# Mutations in a nanobody designed against the VAPA MSP domain

The target was the MSP domain of human vesicle-associated membrane protein-associated protein A (VAPA).

Target sequence: ILVLDPPTDLKFKGPFTDVVTTNLKLRNPSDRKVCFKVKTTAPRRYCVRPNSGIIDPGSTVTVSVMLQPFDYDPNEKSKHKFMVQTIFAPPNTSDMEAVWKEAKPDELMDSKLRCVFE

Starting nanobody, numbered sequentially along the chain: EVQLVESGGGVVQPGGSLRLSCAASGFTISDYWMYWYRQAAGIERELIASIGRRGKLYYVDSVKGRFTISRDNSENTMYLQMNSLRAEDTGLYYCTALDIRDLGYYGIDFRRYWGQGTLVTVSS

Folding the sequences together gives this model.
Amino acid sequence: ILVLDPPTDLKFKGPFTDVVTTNLKLRNPSDRKVCFKVKTTAPRRYCVRPNSGIIDPGSTVTVSVMLQPFDYDPNEKSKHKFMVQTIFAPPNTSDMEAVWKEAKPDELMDSKLRCVFE
Amino acid sequence: EVQLVESGGGVVQPGGSLRLSCAASGFTISDYWMYWYRQAAGIERELIASIGRRGKLYYVDSVKGRFTISRDNSENTMYLQMNSLRAEDTGLYYCTALDIRDLGYYGIDFRRYWGQGTLVTVSS
Repeated sequence: ILVLDPPTDLKFKGPFTDVVTTNLKLRNPSDRKVCFKVKTTAPRRYCVRPNSGIIDPGSTVTVSVMLQPFDYDPNEKSKHKFMVQTIFAPPNTSDMEAVWKEAKPDELMDSKLRCVFE
Repeated sequence: EVQLVESGGGVVQPGGSLRLSCAASGFTISDYWMYWYRQAAGIERELIASIGRRGKLYYVDSVKGRFTISRDNSENTMYLQMNSLRAEDTGLYYCTALDIRDLGYYGIDFRRYWGQGTLVTVSS
């Protein structure tokens, strides 16, 4: 549903002595509102802001993905992954939590990204 | 209430030394990532040194060998020993602490605390 920038890899540039932030832009190319959630396999390592929301037709939202400091080993590859899960916003949407609870599996679209430490 | 109070700044000649202190209250400094940042006029704050929760040290190249970061857990205080000072070291020096909060289902959040800064002026 959404066009992601970057499309497949979230890159974090060291040194990893303080918080490292990379941005993920979510563009809604459709003529309908899109609800999104950002999920990760490593929730204890990342602060994601915003981690959910609605994107108006033709609009872009920037998601800040912030990696906590850690003892980086350049010989170890990251296994961390992110997923942007989306659904078109139903008519008269007033409770986004209800939208996600009531979503059918075939209404959901997923976009996956891998984390790269440089 | 969390507070960080820097002290020890002043005017010093090139080649001189200063020791900065960062007294912390409201938290235990050994539980946090601790940093010294500096800000020269007209530039963004820059990281110059850090000490991690397990004591791992980091220095930017421009201060490596001249500056030493340390902490005294019994006084809950972090230090920056600055030797061989140069004119380019002039600026407002901040200590900062990074608190990492686990929100469980919602991931983590960061809280960062800053001191008010202490001015270091290196001039002849």

All structures and all statements about binding came from computer prediction, and none was measured.

Step 1. The CDR3 mutations Ile100→Thr, Asp102→Tyr, Phe110→Ile and Arg112→Asn made predicted binding far weaker than that of the starting design. In the original binder, Phe110 had rested against target Val19, Cys47, Met66 and Gln68, and Ile100 against target Gln68. Binder Arg112 had formed a salt bridge with target Asp18, while Asp102 only grazed target Arg44. The variant could not be placed reliably and was discarded. Losing both nonpolar bulk and a charge pair may have been responsible, but no mutation could be singled out.

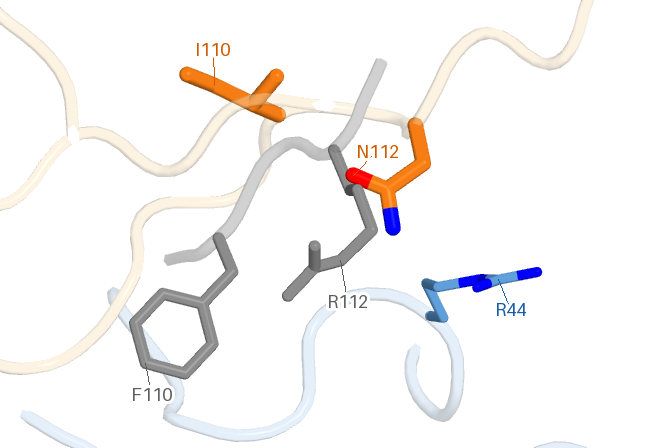
Phe110→Ile and Arg112→Asn with target Arg44, the old binder laid onto the new pose (old side chains gray, new ones orange, target residues blue). Throughout, dashed lines are the polar contacts of just the one model drawn; the text goes by what most predictions agree on, which may be fewer bonds.

Step 2. With Lys56→Arg in CDR2 and Tyr105→Gly in CDR3, the design ranked about level with the start. Binder Lys56 had hardly reached target Asp71, whereas arginine lay against it and formed a salt bridge. Hydrogen bonds appeared from the backbones of binder Ile108 and Phe110 to target Pro43 and Arg49, respectively, and binder Tyr35 lost its packing against target Thr17. These changes brought no net advantage, so the starting design was retained.

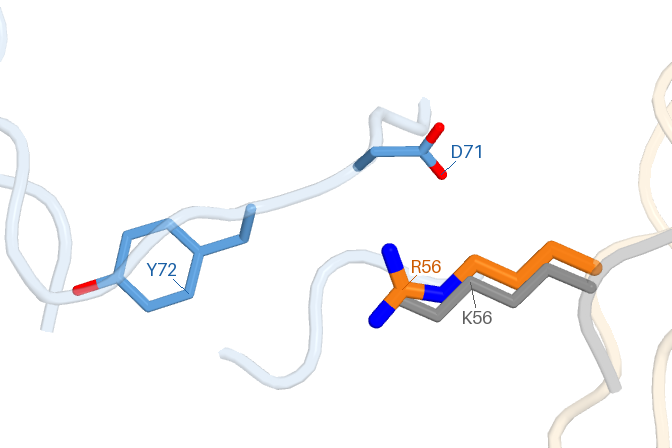
Lys56→Arg beside target Asp71 and Tyr72.

Step 3. A variant carrying Trp33→Tyr, Lys56→Arg, Ile108→Val and Asp109→Glu was predicted to bind better than the start. In CDR1, Tyr33 covered target Pro69 as tryptophan had, and binder Arg56 again paired with target Asp71. The smaller Val108 gave up target Arg45 and Gln68 but stayed against target Arg44, Tyr46 and Cys47, keeping a backbone-to-backbone hydrogen bond with Tyr46. Binder Glu109 lost the salt bridge that aspartate had made with target Arg49. The gain could not be assigned to one mutation, and all four were carried forward.

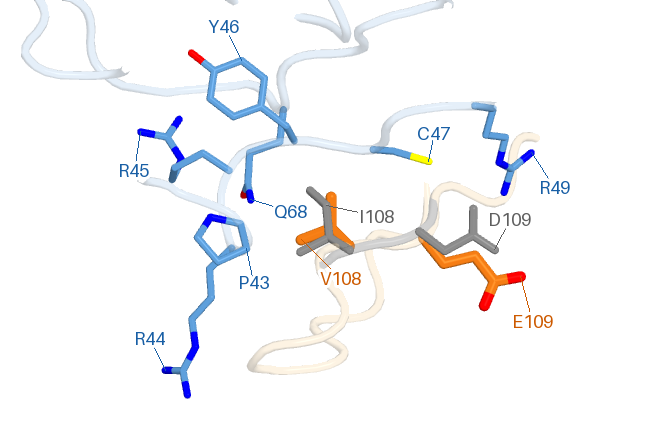
Ile108→Val and Asp109→Glu with target Pro43 to Cys47, Arg49 and Gln68.

Step 4. Val108→Ile and Phe110→Leu, both in CDR3, weakened predicted binding relative to the best design so far. Binder Ile108 reached target Gln68 but lacked the backbone hydrogen bond with target Tyr46. Binder Leu110 remained on target Val19, Cys47 and Met66 and gained a backbone hydrogen bond to target Arg49, yet no longer met Gln68. Binder Tyr58 also came away from target Pro15. The losses apparently outweighed the gains, and neither mutation was kept.

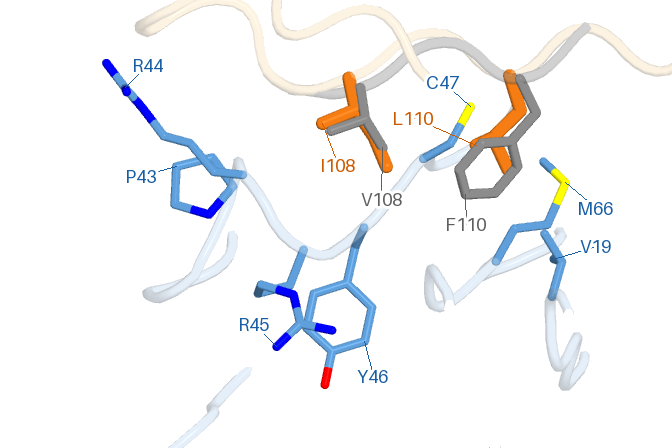
Val108→Ile and Phe110→Leu with target Val19, Pro43 to Cys47 and Met66.

Step 5. Combining Tyr35→Lys, Tyr58→Thr, Gly107→Trp and Phe110→Asp gave a design that ranked far lower and was dropped. No dependable binding pose emerged. In CDR1, Tyr35 had packed against target Thr17 and Asp18 and hydrogen-bonded to both, while Tyr58 in CDR2 had covered target Pro15 and Thr17. Removing these rings, crowding the loop at binder position 107, or bringing a carboxylate to the largely nonpolar surface under Phe110 could each have contributed.

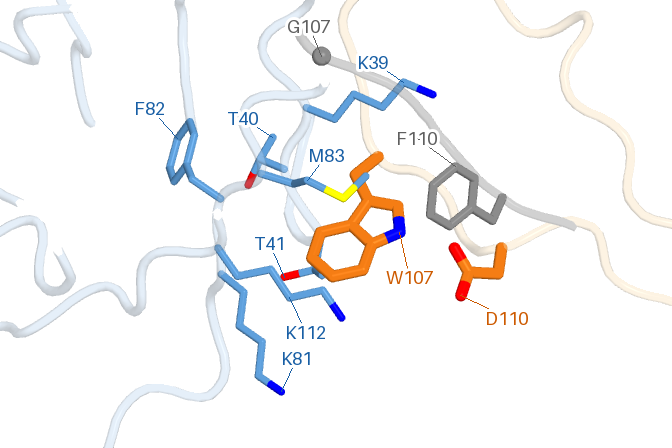
Gly107→Trp and Phe110→Asp, the old binder laid onto the new pose, with target Lys39 to Thr41, Lys81 to Met83 and Lys112.

Step 6. After Tyr58→Leu in CDR2 and Leu98→Met in CDR3, predicted binding was far weaker. The variant had no reliable pose and was set aside. Binder Leu98 had sat against target Val19 and Pro69, and Tyr58 against target Pro15 and Thr17. Both replacements were hydrophobic, which suggested that side-chain shape mattered at one or both positions.

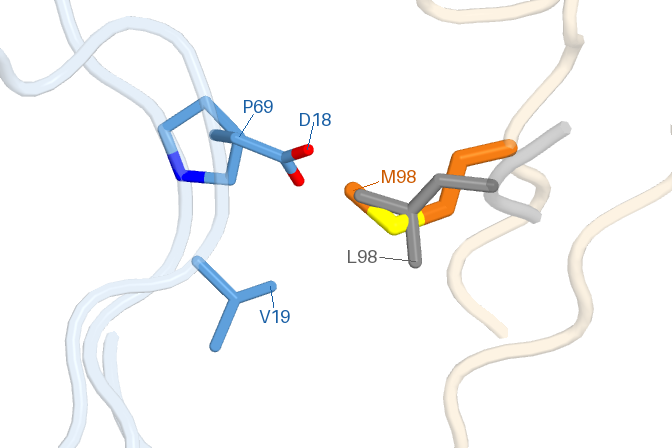
Leu98→Met near target Asp18, Val19 and Pro69.

Step 7. The nanobody with Tyr35→Lys and Val108→Leu was predicted to bind far worse and was not pursued. Its position on the target was uncertain. Lysine might seem a good partner for target Asp18, but it probably could not reproduce the tyrosine's combination of ring packing and hydrogen bonds. Leucine at binder position 108 also lacked the β-branching of valine and isoleucine, which may have helped the backbone pair with target Tyr46. The two effects could not be separated.

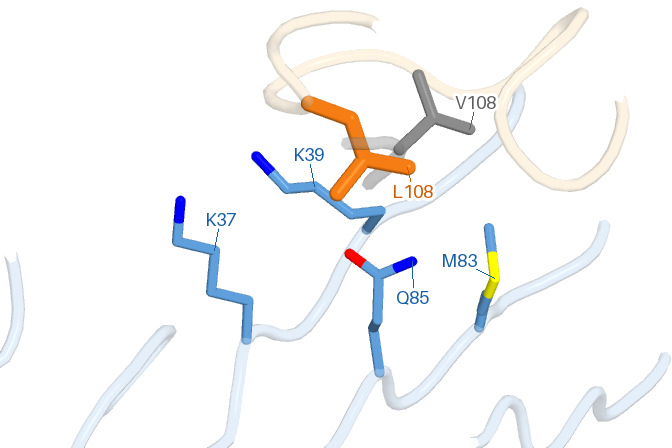
Val108→Leu, the old binder laid onto the new pose, with target Lys37, Lys39, Met83 and Gln85.

Step 8. Arg56→Tyr, Ile100→Val, Tyr105→Gly and Phe110→Ala together lowered the ranking sharply. The model found no convincing pose, and the set was rejected. It removed the positive charge facing target Asp71, shortened the side chain on target Gln68, and left only a methyl group where a ring had covered target Val19, Cys47 and Met66. Any of these losses could have mattered.

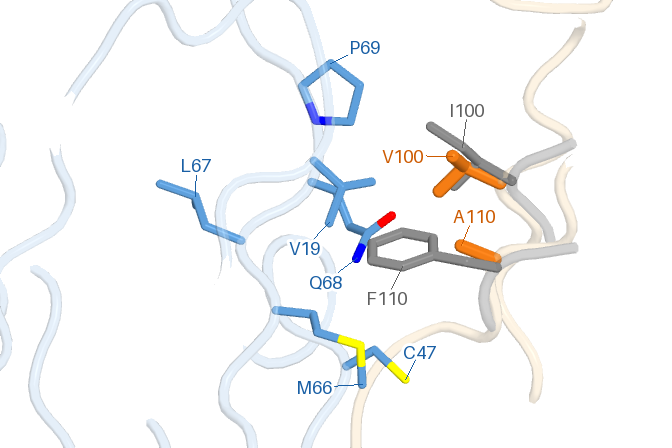
Phe110→Ala and Ile100→Val with target Val19, Cys47 and Met66 to Pro69.

Step 9. Tyr105→Gly alone strengthened predicted binding and was carried forward. This CDR3 position only brushed target Pro43 before and after, so the contacts did not explain the gain. The same mutation had been part of the neutral pair in step 2, suggesting that its benefit depended on the surrounding sequence.

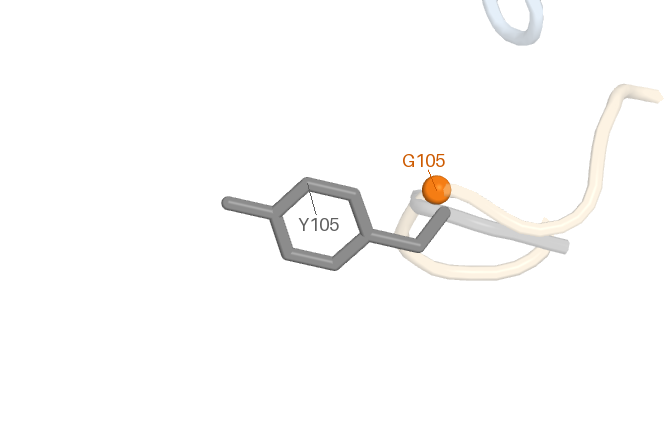
Tyr105→Gly, with no target residue near enough to be drawn.

Step 10. Val108→Ile and Phe110→Leu, now in the presence of Gly105, left predicted binding about unchanged. Unlike in step 4, binder Ile108 kept the backbone hydrogen bond with target Tyr46, and it added packing against target Arg45 and Gln68. This may have offset the packing lost between binder Leu110, Tyr35, Arg56 and Tyr58 and target Gln68, Thr17, Asp71 and Pro15, respectively. The step 9 variant remained the best design so far.

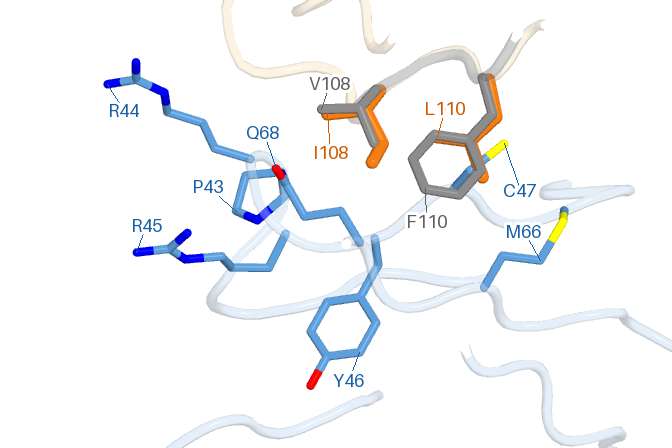
Val108→Ile and Phe110→Leu with target Pro43 to Cys47, Met66 and Gln68.

Step 11. A design with Tyr33→Phe, Gly105→Tyr, Val108→Ile and Phe110→Leu ranked slightly lower and was not kept. Binder Phe33 still lay on target Pro69, so that contact did not require a hydroxyl group. Target Gln68 was met by binder position 108 instead of 110, and binder Tyr58 lost target Pro15. The small decline was consistent with undoing step 9, although that reversal was not isolated.

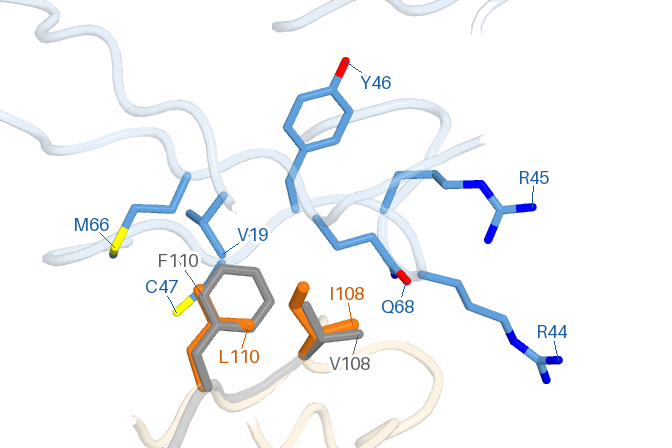
Val108→Ile and Phe110→Leu with target Val19, Arg44 to Cys47, Met66 and Gln68.

Step 12. Ser30→Arg in CDR1 and Leu103→Arg in CDR3 made no appreciable difference to the ranking. Neither position had a consistent contact with the target before or after, so the added charges presumably had no partner. A backbone hydrogen bond appeared between binder Val108 and target Pro43 without evident benefit, and both mutations were left behind.

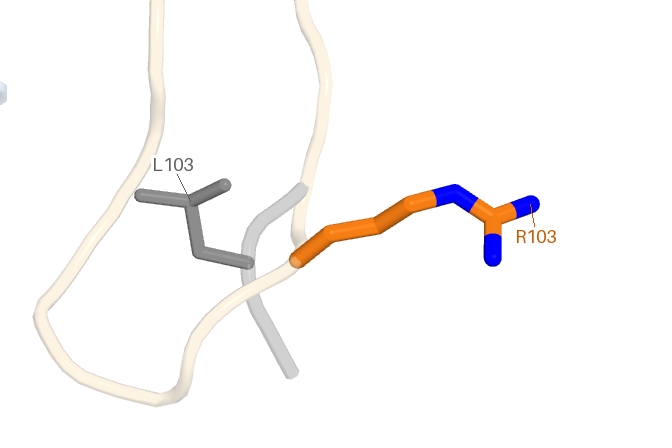
Leu103→Arg, with no target residue near enough to be drawn.

Step 13. With Tyr58→Val and Gly105→Val, the nanobody was predicted to bind slightly better and became the best design so far. Binder Val58 kept target Thr17 but lost Pro15, while Leu47 of the binder framework gained contact with Thr17. Binder Val105, like glycine, only skimmed target Pro43. The contacts gave no clear reason for the small gain, but an aromatic ring was evidently dispensable at position 58 in this setting.

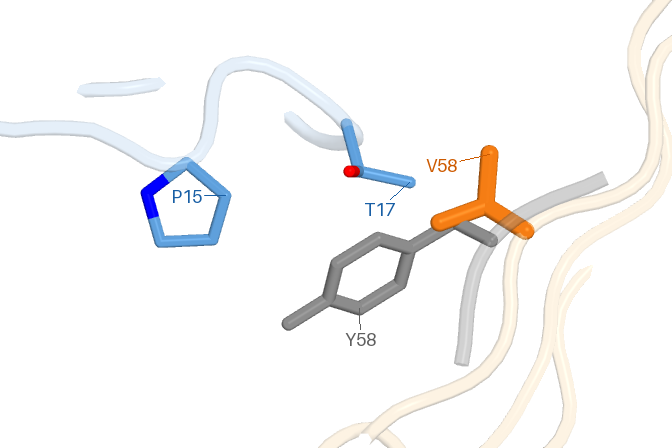
Tyr58→Val beside target Pro15 and Thr17.

Step 14. Val58→Tyr and Arg101→Ile raised the ranking slightly, and both were kept. The restored binder Tyr58 again spanned target Pro15 and Thr17, and the contact from binder Leu47 disappeared. Position 101 in CDR3 made no lasting contact with the target as either residue. Because the opposite exchange at position 58 had also accompanied a slight gain, the tyrosine could not safely be credited, and an indirect effect of Ile101 remained possible.

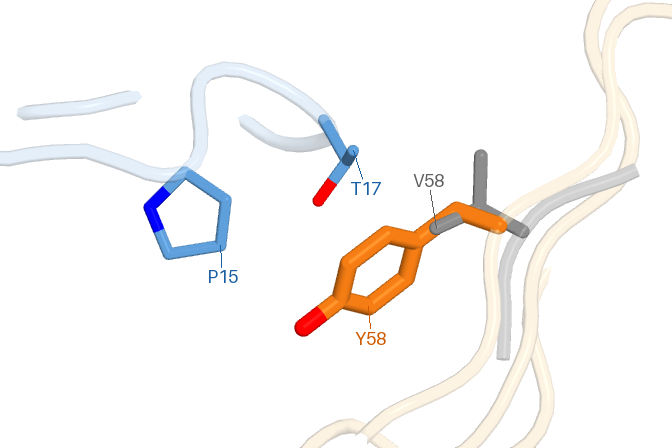
Val58→Tyr beside target Pro15 and Thr17.

Step 15. Phe110→Leu on its own gave weaker predicted binding, so phenylalanine was retained. Leucine still touched target Val19, Cys47 and Met66 and added a backbone hydrogen bond to target Arg49, but it lost target Gln68. This single mutation suggested that the broad aromatic ring covered the patch better than a smaller aliphatic group, and that the extra hydrogen bond did not compensate.

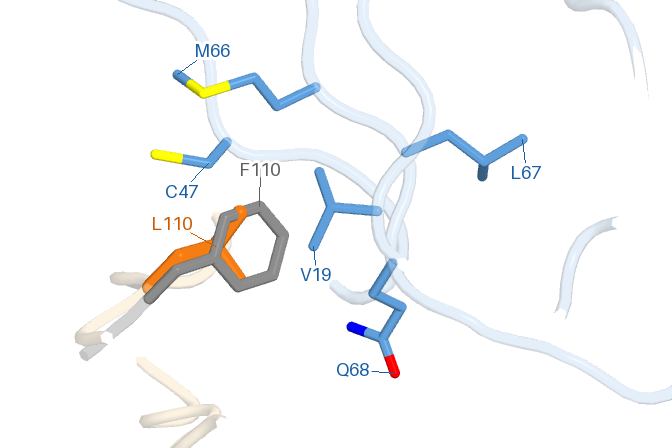
Phe110→Leu with target Val19, Cys47 and Met66 to Gln68.

Step 16. The combination of Arg56→Tyr, Val105→Gly, Val108→Ile and Phe110→Leu ranked lower and was discarded. Binder Tyr56 had no stable contact where arginine had formed a salt bridge with target Asp71. Binder Leu110 again lost target Gln68, although Ile108 reached it, and binder Asp102 stopped packing against target Arg44. The leucine was a likely contributor given step 15, and the lost charge pair may have added to the cost.

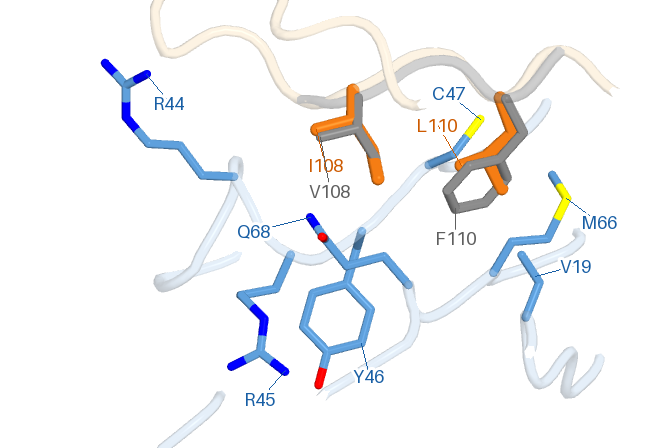
Val108→Ile and Phe110→Leu with target Val19, Arg44 to Cys47, Met66 and Gln68.

Step 17. The single mutation Val108→Asp made predicted binding far weaker and was rejected. The binder no longer had a well-defined pose. Valine had packed against target Arg44, Tyr46 and Cys47 while its backbone paired with Tyr46. Despite the nearby target arginines, a carboxylate was probably too costly to strip of water at this closely packed position.

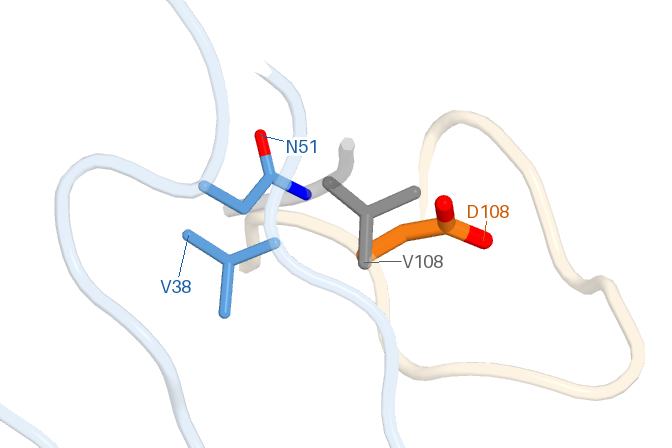
Val108→Asp, the old binder laid onto the new pose, with target Val38 and Asn51.

The best design overall came from step 14 and differed from the start by Trp33→Tyr, Lys56→Arg, Arg101→Ile, Tyr105→Val, Ile108→Val and Asp109→Glu. It ranked far higher than the starting design, and its interface was predicted with moderate confidence.

Final sequence: EVQLVESGGGVVQPGGSLRLSCAASGFTISDYYMYWYRQAAGIERELIASIGRRGRLYYVDSVKGRFTISRDNSENTMYLQMNSLRAEDTGLYYCTALDIIDLGVYGVEFRRYWGQGTLVTVSS

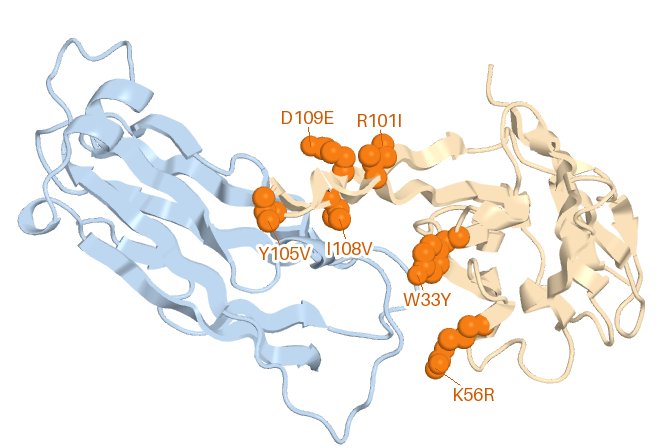
The whole final complex, with the target pale blue, the binder pale orange and the side chains that differ from the start as orange spheres.

The predictions favored a nonpolar CDR3 core. The clearest preferences were phenylalanine at binder position 110, over target Val19, Cys47, Met66 and Gln68, and a compact hydrophobic residue such as valine at 108, with its backbone bonded to target Tyr46. Binder Leu98, Ile100 and an aromatic residue at 33 extended the packing around target Pro69. Around this core, binder Tyr35 and Tyr37 hydrogen-bonded to target Asp18, and binder Arg56, Asp102, Glu109 and Arg112 formed salt bridges in the final model with target Asp71, Arg44, Arg49 and Asp18, respectively. None of these supporting positions was tested alone. Binder position 58 accepted tyrosine or valine, and the higher-ranked designs had glycine or valine at 105. The predictions disfavored aspartate at 108 and smaller side chains at 110, and, on the weaker evidence of combined mutations, lysine at 35, tyrosine at 56 and methionine at 98.